# Substitutions in a nanobody against a RelE/ParE family toxin

The target is a type II toxin-antitoxin system RelE/ParE family toxin from Brevundimonas sp.

Target sequence: MRRIEWSERAADQLEAAMDWYGERNPDYADVLTDRILETLTALATRPIGRPGERDGTFEKRVLRTPYLLIFALDEDELKVLRLFHLSQDRSEWTQGMDEPQA

Starting nanobody, numbered sequentially along the chain: QVQLQESGGGLVQAGGSLRLSCAASGTTSRILTMGWYRQAPGKEREFVATIFITGKTDYADSVKGRFTISRDNAKNTVYLQMNSLKPEDTAVYYCAVGSSYPTRNAGKYDYWGQGTQVTVSS

In silico complex, binder last:
Amino acid sequence: MRRIEWSERAADQLEAAMDWYGERNPDYADVLTDRILETLTALATRPIGRPGERDGTFEKRVLRTPYLLIFALDEDELKVLRLFHLSQDRSEWTQGMDEPQA
Amino acid sequence: QVQLQESGGGLVQAGGSLRLSCAASGTTSRILTMGWYRQAPGKEREFVATIFITGKTDYADSVKGRFTISRDNAKNTVYLQMNSLKPEDTAVYYCAVGSSYPTRNAGKYDYWGQGTQVTVSS
């Protein structure tokens, strides 16, 4: 089972989502967090995801949420690179302008 | 299942320092928030500090400026550096972890350590 690491950007994206929902719909904020972590726990055991838009990355939809996880794998680690809301503009990521490990 | 092990407690004179550690083991993939609580004899358990996976911190007013919480995400370990200790800091200190956004509400923490005694003599 791989260890989960969060990039700085992905952790900030999670915090922003939890802040936004925590103010507006706290019960859903808990549900969202549980689904994200359940997905990551499953990926850490069996990394089944689609190849991502950038080399060496993968993506996985968080079922029953509007969120997409972007991650990378090595021997011991699953690193969460991004957590995007599906309505979010991802052009900087797709075009390789963002630092992938930040 | 997450297991928590605190260490670093002990007896120290007022004005002294201690560093507490709490290592999490088991299924740690769900840990987002780590924190410290304390309980003195005859008192209710009180919030001390929390730290989120981003490094965002929160402190009780009684410890702000004297205590520093930190974490090592690779080791799943949280630390509490306690400086300028006072006799009123004497308590059993508990580590807590959860998958919620940081909160002072102890009910939001899923796993708790057994506690480590800190005694500050005058």
């Amino acid at each position: 089972m791989r260890r989960i690491e969060w990039s700085e950007r992905a952790a900030d994206q999670l915090e922003a989502a939890m802040d936004w929902y925590g103010e507006r719909n706290p019960d859903y904020a808990d549900v969202l967090t549980d689904r994200i972590l359940e997905t990551l726990t499953a990926l850490a055991t069996r990394p089944i995801g689609r190849p991502g838009e950038r080399d060496g990355t993968f993506e996985k939809r968080v079922l029953r949420t509007p969120y997409l996880l972007i991650f990378a794998l090595d021997e011991d680690e699953l690193k969460v690179l991004r957590l995007f809301h599906l309505s979010q503009d991802r052009s900087e990521w797709t075009q390789g302008m963002d630092e992938p490990q930040a | 299942q997450v297991q928590l092990q605190e260490s670093g407690g002990g007896l120290v004179q007022a004005g002294g320092s201690l560093r507490l550690s709490c290592a999490a083991s088991g299924t740690t993939s769900r840990i987002l928030t780590m924190g410290w609580y304390r309980q003195a004899p005859g008192k209710e358990r009180e919030f001390v500090a929390t730290i989120f996976i981003t490094g965002k911190t929160d402190y009780a007013d009684s410890v702000k400026g004297r205590f520093t919480i930190s974490r090592d995400n690779a080791k799943n370990t949280v630390y509490l550096q306690m400086n300028s200790l006072k006799p009123e800091d004497t308590a059993v200190y508990y580590c807590a972890v959860g998958s919620s956004y940081p909160t002072r509400n102890a009910g939001k923490y899923d796993y708790w350590g057994q506690g480590t005694q800190v005694t500050v003599s005058s």

Every structure and binding outcome here is a computational prediction, and none comes from an experiment.

## Round 1: S29D

Is predicted binding worse or better with S29D?

Result: Worse. In the nanobody's CDR1 loop, Ser29 rests against target Ile4 and hydrogen-bonds to target Thr41. With a charged aspartate there, the nanobody cannot be placed reliably, so the starting design remains the parent.

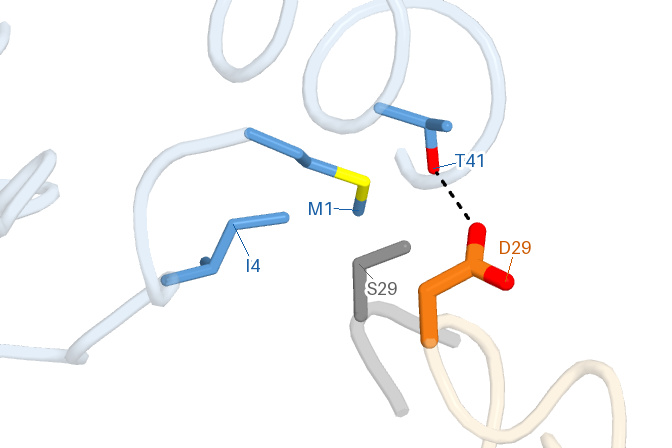
S29D beside target Met1, Ile4 and Thr41, with the old side chain gray, the new one orange and target residues blue. These views use one predicted model apiece and draw its polar contacts as dashes; the text counts only contacts that most of the models share.

## Round 2: K108H

In what direction, if any, does K108H move predicted binding?

Result: Sharply downward. Lys108 in CDR3 forms a salt bridge with target Asp30. Histidine, shorter and mostly neutral, is probably a poor substitute, and the variant has no dependable pose.

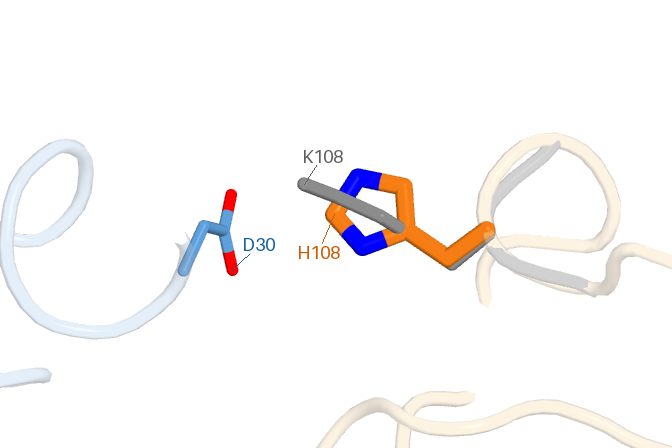
K108H near target Asp30, with the variant overlaid on the parent's pose.

## Round 3: S100R

What does S100R do to binding?

Result: It strengthens predicted binding. Ser100 in CDR3 only grazes target Met18, whereas arginine lies against target Asp30 and forms salt bridges with it and Asp34. Its length and positive charge appear to suit this acidic stretch of helix. S100R is carried forward.

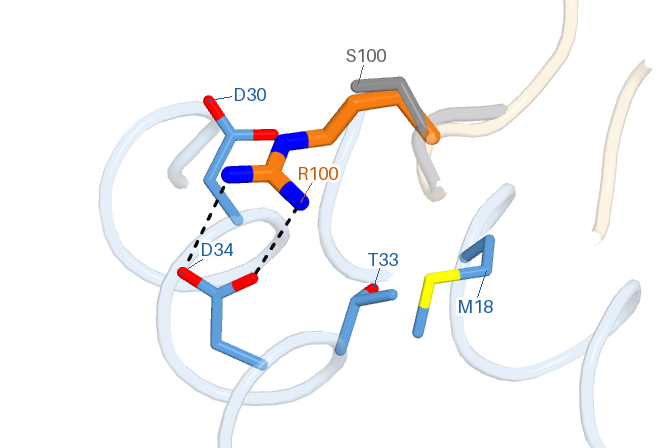
S100R with target Met18, Asp30, Thr33 and Asp34.

## Round 4: T54H+R100Y

Does T54H+R100Y strengthen or weaken the modelled complex?

Result: It weakens it. In CDR2, His54 keeps threonine's contacts with target Ala11 and Glu15 and adds a hydrogen bond to Asp12, while binder Lys56 gains a salt bridge to Glu15. Tyr100 still leans on target Asp30 but loses arginine's salt bridges. That loss may outweigh the gains, though neither substitution is tested alone.

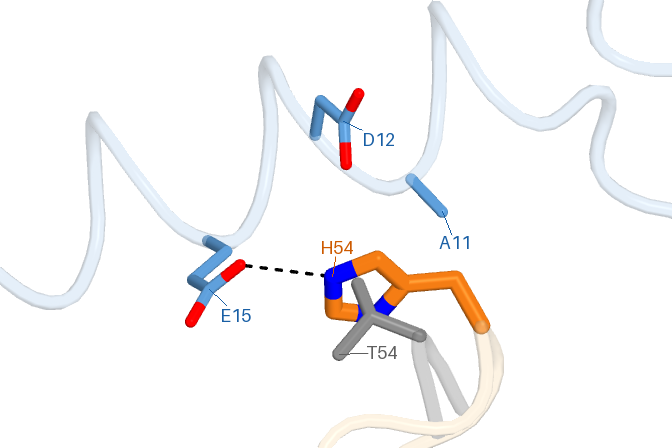
T54H with target Ala11, Asp12 and Glu15.

## Round 5: F52H+K56Y

Is binding expected to be worse or better with F52H+K56Y?

Result: Far worse. In the parent's CDR2, Phe52 sits against target Glu15, and Lys56 brushes Glu15 and Asp19. The variant adopts a different pose, with His52 skimming target Leu14 and Thr33 and Tyr56 just reaching Trp6. Either substitution could be responsible.

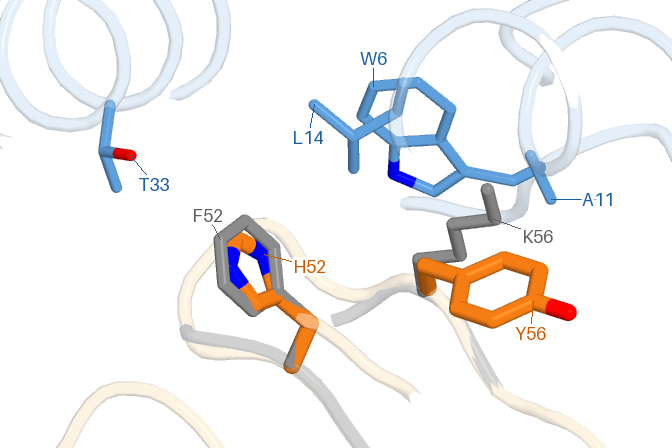
F52H+K56Y with target Trp6, Ala11, Leu14 and Thr33, the parent overlaid on the new pose.

## Round 6: R30Y+N105D

Which way, if any, does R30Y+N105D move predicted binding?

Result: Upward. Binder Arg30 touches target Leu37 and forms a salt bridge with Asp34. Tyrosine gives up that bridge but spreads across target Leu37, Glu38 and Thr41. CDR3 position 105 has no lasting contact before or after, and binder Lys108 loses its bridge to target Asp30.

The ring's broader packing is a plausible cause, but the pair is not separated here. Both substitutions join the parent.

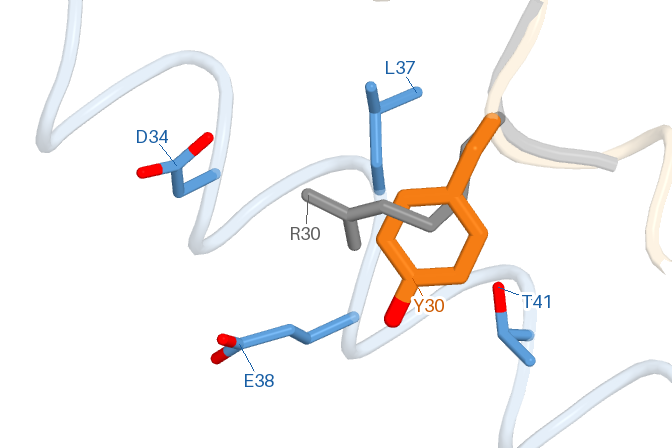
R30Y with target Asp34, Leu37, Glu38 and Thr41.

## Round 7: S29D

What does S29D do to binding in this parent?

Result: It greatly weakens predicted binding. Aspartate keeps serine's contact with target Ile4 and its hydrogen bond to Thr41, but no longer packs against Thr41. Binder Leu32 and Phe52 also come off target Met18. Phe52 gains target Leu14, and binder Lys56 gains Glu15 and a salt bridge to Asp19. These mixed changes do not explain so large a drop.

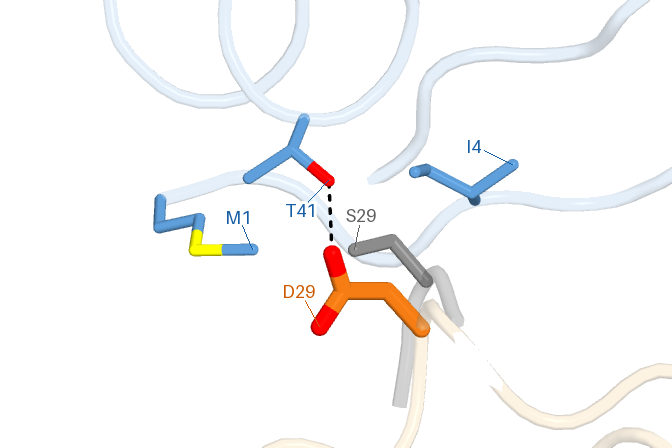
S29D with target Met1, Ile4 and Thr41.

## Round 8: S29F

Does S29F strengthen or weaken the predicted complex?

Result: It weakens it severely. Binder Ser29 fits against target Ile4 and Thr41. Phenylalanine lacks its hydroxyl and may be too bulky for the spot, though the variant's pose is too uncertain to confirm this.

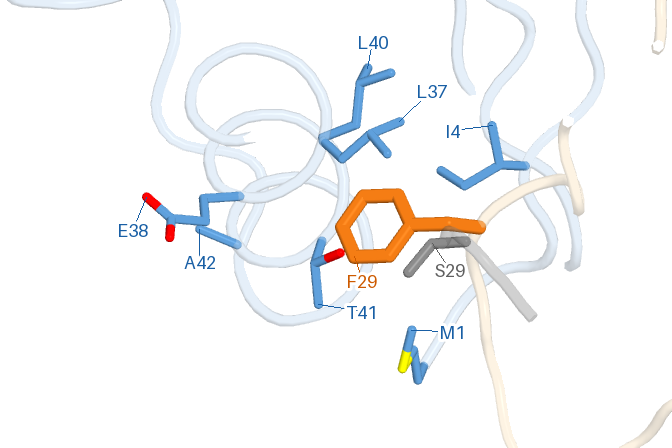
S29F overlaid on the parent's pose, with target residues including Ile4, Leu37 and Thr41.

## Round 9: S99R

Is computed binding worse or better with S99R?

Result: Much worse. Ser99 in CDR3 lightly touches target Met18, Thr33, Asp34 and Leu37, and the arginine variant yields no trustworthy placement. Despite the nearby acid, this position may lack the room that arginine finds at 100.

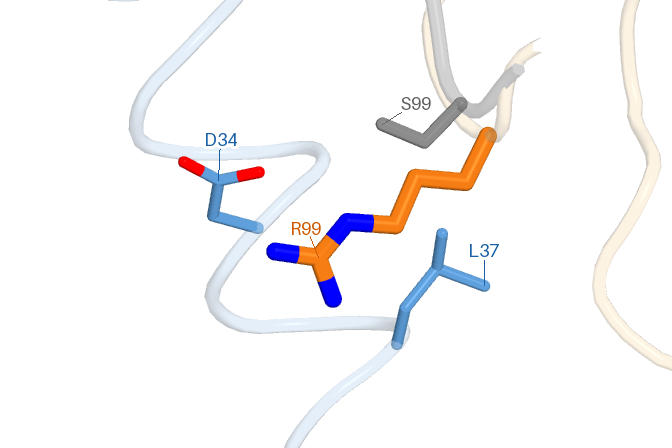
S99R with target Asp34 and Leu37.

## Round 10: T27R

In what direction, if any, does T27R shift predicted binding?

Result: Steeply downward. Thr27 in CDR1 just reaches target Met1, and arginine finds no consistent partner. Binder Leu32 and Phe52 lose target Met18, while Phe52 picks up Leu14. The contacts offer no clear reason for the size of the loss.

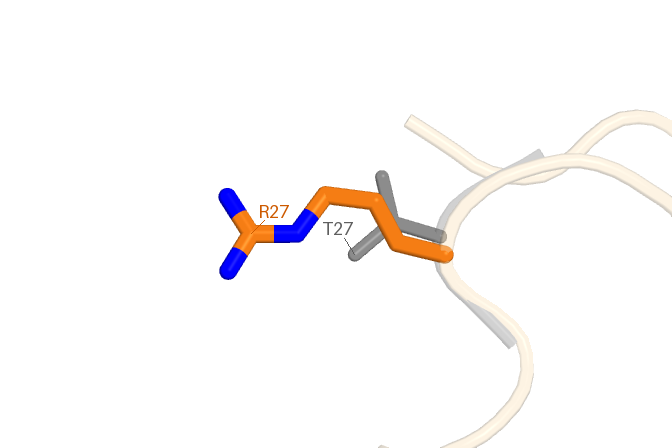
T27R with the parent overlaid on the new pose and no target residue near enough to draw.

## Round 11: Y30R+R100G

What does Y30R+R100G do to binding?

Result: It weakens modelled binding greatly. Binder Arg30 regains its salt bridge to target Asp34 but gives up Glu38 and Thr41. Gly100, with no side chain, loses the bridges to target Asp30 and Asp34. Among other shifts, binder Ser29 loses its hydrogen bond to Thr41. A positive charge at 30 seems unable to make up for the combined losses.

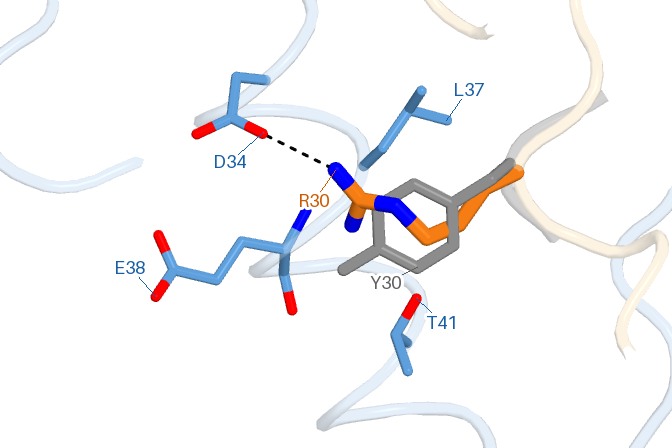
Y30R with target Asp34, Leu37, Glu38 and Thr41.

## Round 12: Y30V+Y101F

Does Y30V+Y101F strengthen or weaken the computed complex?

Result: It weakens it by a wide margin. Binder Val30 only skims target Leu37 and Thr41, where tyrosine packs. In CDR3, Tyr101 covers target Glu15, Met18 and Asp19 and hydrogen-bonds to Asp19, while Phe101, lacking the hydroxyl, keeps only Met18. Both losses may contribute.

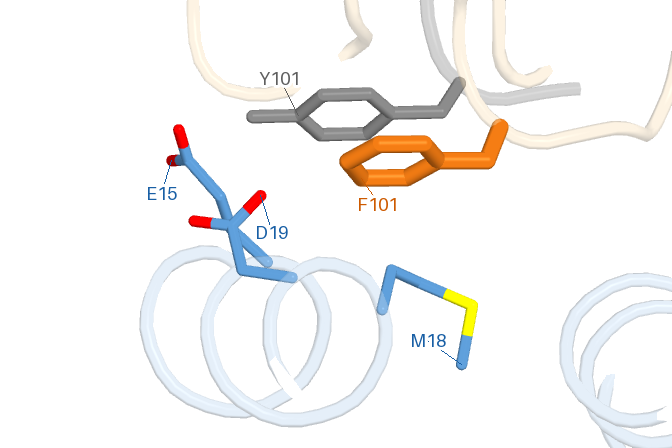
Y101F with target Glu15, Met18 and Asp19.

## Round 13: T54S

Is predicted binding worse or better with T54S?

Result: Far better. Like threonine, binder Ser54 rests on target Ala11 and Glu15 and hydrogen-bonds to Glu15. The differences lie elsewhere: binder Leu32 gains target Trp6, Phe52 gains Leu14 and Lys56 gains Glu15, while Leu32 and Phe52 leave Met18.

Removing a methyl group may let CDR2 settle more comfortably. Similar shifts occur in losing variants, however, so they cannot by themselves explain the gain. T54S is carried forward.

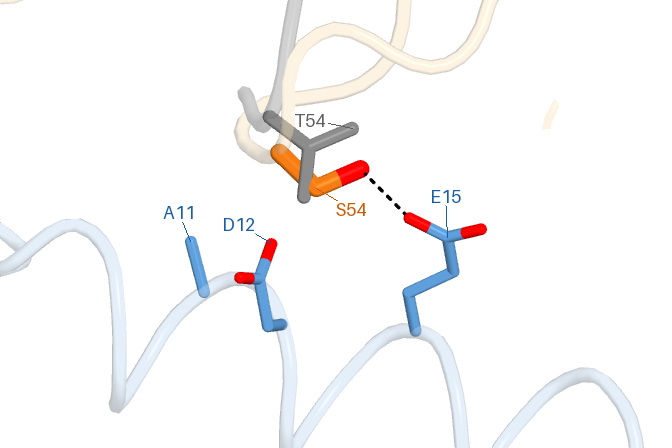
T54S with target Ala11, Asp12 and Glu15.

## Round 14: Y30G+S54N

Which way, if any, does Y30G+S54N move expected binding?

Result: Far downward. Binder Gly30 gives up tyrosine's packing on target Leu37 and Thr41. Asn54 stays against target Ala11 and Glu15, but its hydrogen bond goes to Asp12 instead of Glu15. Glu15 gains a salt bridge from binder Lys56 and a hydrogen bond from Tyr101, apparently too little to offset the missing ring, the larger residue at 54, or both.

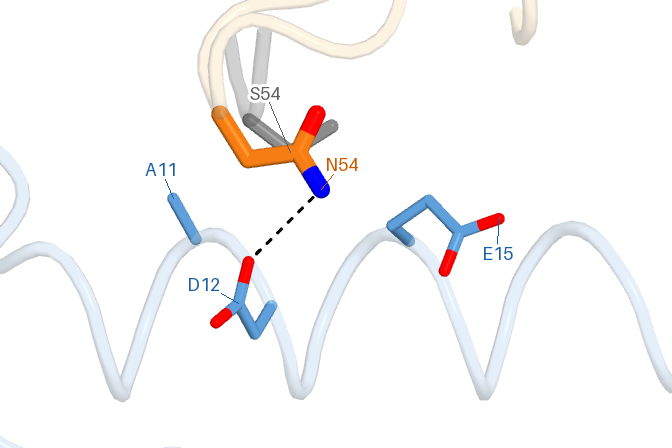
S54N with target Ala11, Asp12 and Glu15.

## Round 15: S29D

What does S29D do to binding once the parent carries Ser54?

Result: Nothing notable; predicted binding holds about steady. Aspartate keeps target Ile4, adds Met1 and loses the hydrogen bond to Thr41, possibly an even trade. Its cost seems to depend on the parent. Ser29 stays.

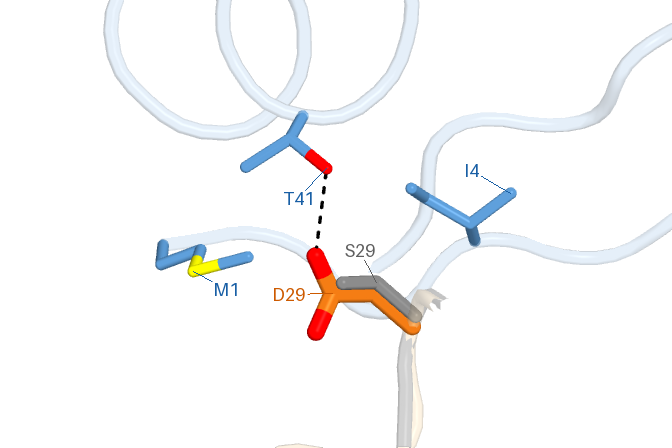
S29D with target Met1, Ile4 and Thr41.

## Round 16: L32I

Does L32I strengthen or weaken the modelled complex?

Result: It weakens it. At this CDR1 position, both isomers contact target Trp6, Leu14 and Leu37, and the variant even restores binder Lys108's salt bridge to target Asp30. The contacts do not explain the decline, though isoleucine's branch near the backbone may fit less well.

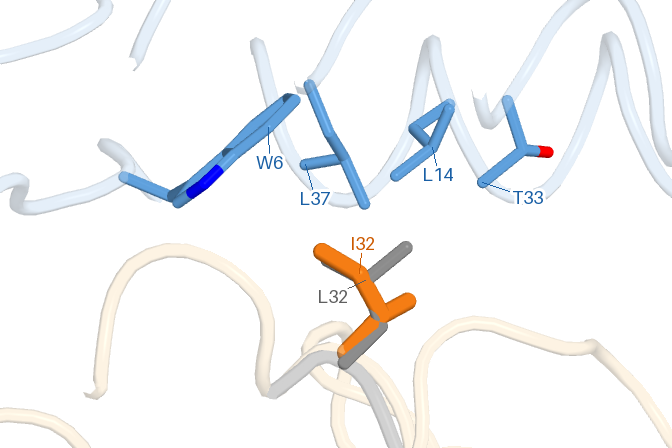
L32I with target Trp6, Leu14, Thr33 and Leu37.

## The design with R30Y+T54S+S100R+N105D

The best design comes from round 13. It is predicted to bind far better than the starting nanobody, with a confidently modelled interface.

Final sequence: QVQLQESGGGLVQAGGSLRLSCAASGTTSYILTMGWYRQAPGKEREFVATIFISGKTDYADSVKGRFTISRDNAKNTVYLQMNSLKPEDTAVYYCAVGSRYPTRDAGKYDYWGQGTQVTVSS

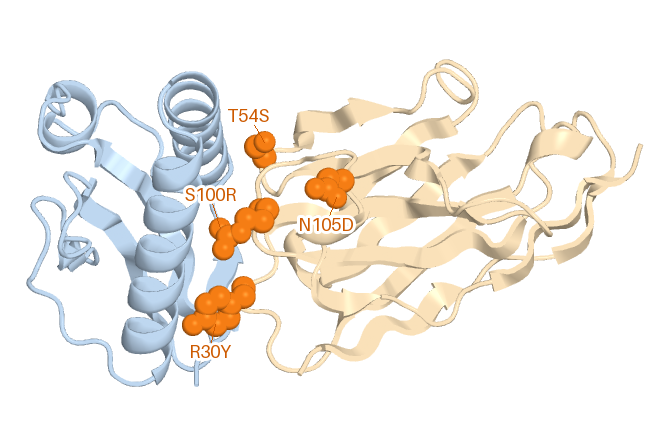
The final complex, with the target pale blue, the nanobody pale orange and the substituted side chains as orange spheres.

## What this target wants from a binder

The predictions favor hydrophobic packing flanked by specific polar contacts. Binder Leu32, Phe52 and Ile53 together cover target Trp6, Leu14 and Leu37, with leucine preferred over isoleucine at 32. Tyr30 extends that packing to target Thr41.

The target's acids suit well-placed positive charges and hydroxyls. Binder Arg100 pairs with target Asp30 and Asp34, Lys56 and Tyr101 engage Asp19, and a small Ser54 hydrogen-bonds to Glu15. Arg100 and Ser54 have the clearest support, since each improves predicted binding as a single substitution.

The predictions argue against arginine at binder positions 27 and 99, histidine at 108, and phenylalanine at 29, where aspartate is at best neutral and serine is the safer choice. Every variant that replaces Tyr30, Phe52, Lys56, Arg100 or Tyr101 also fares worse, although those substitutions all come in pairs, leaving their individual costs uncertain.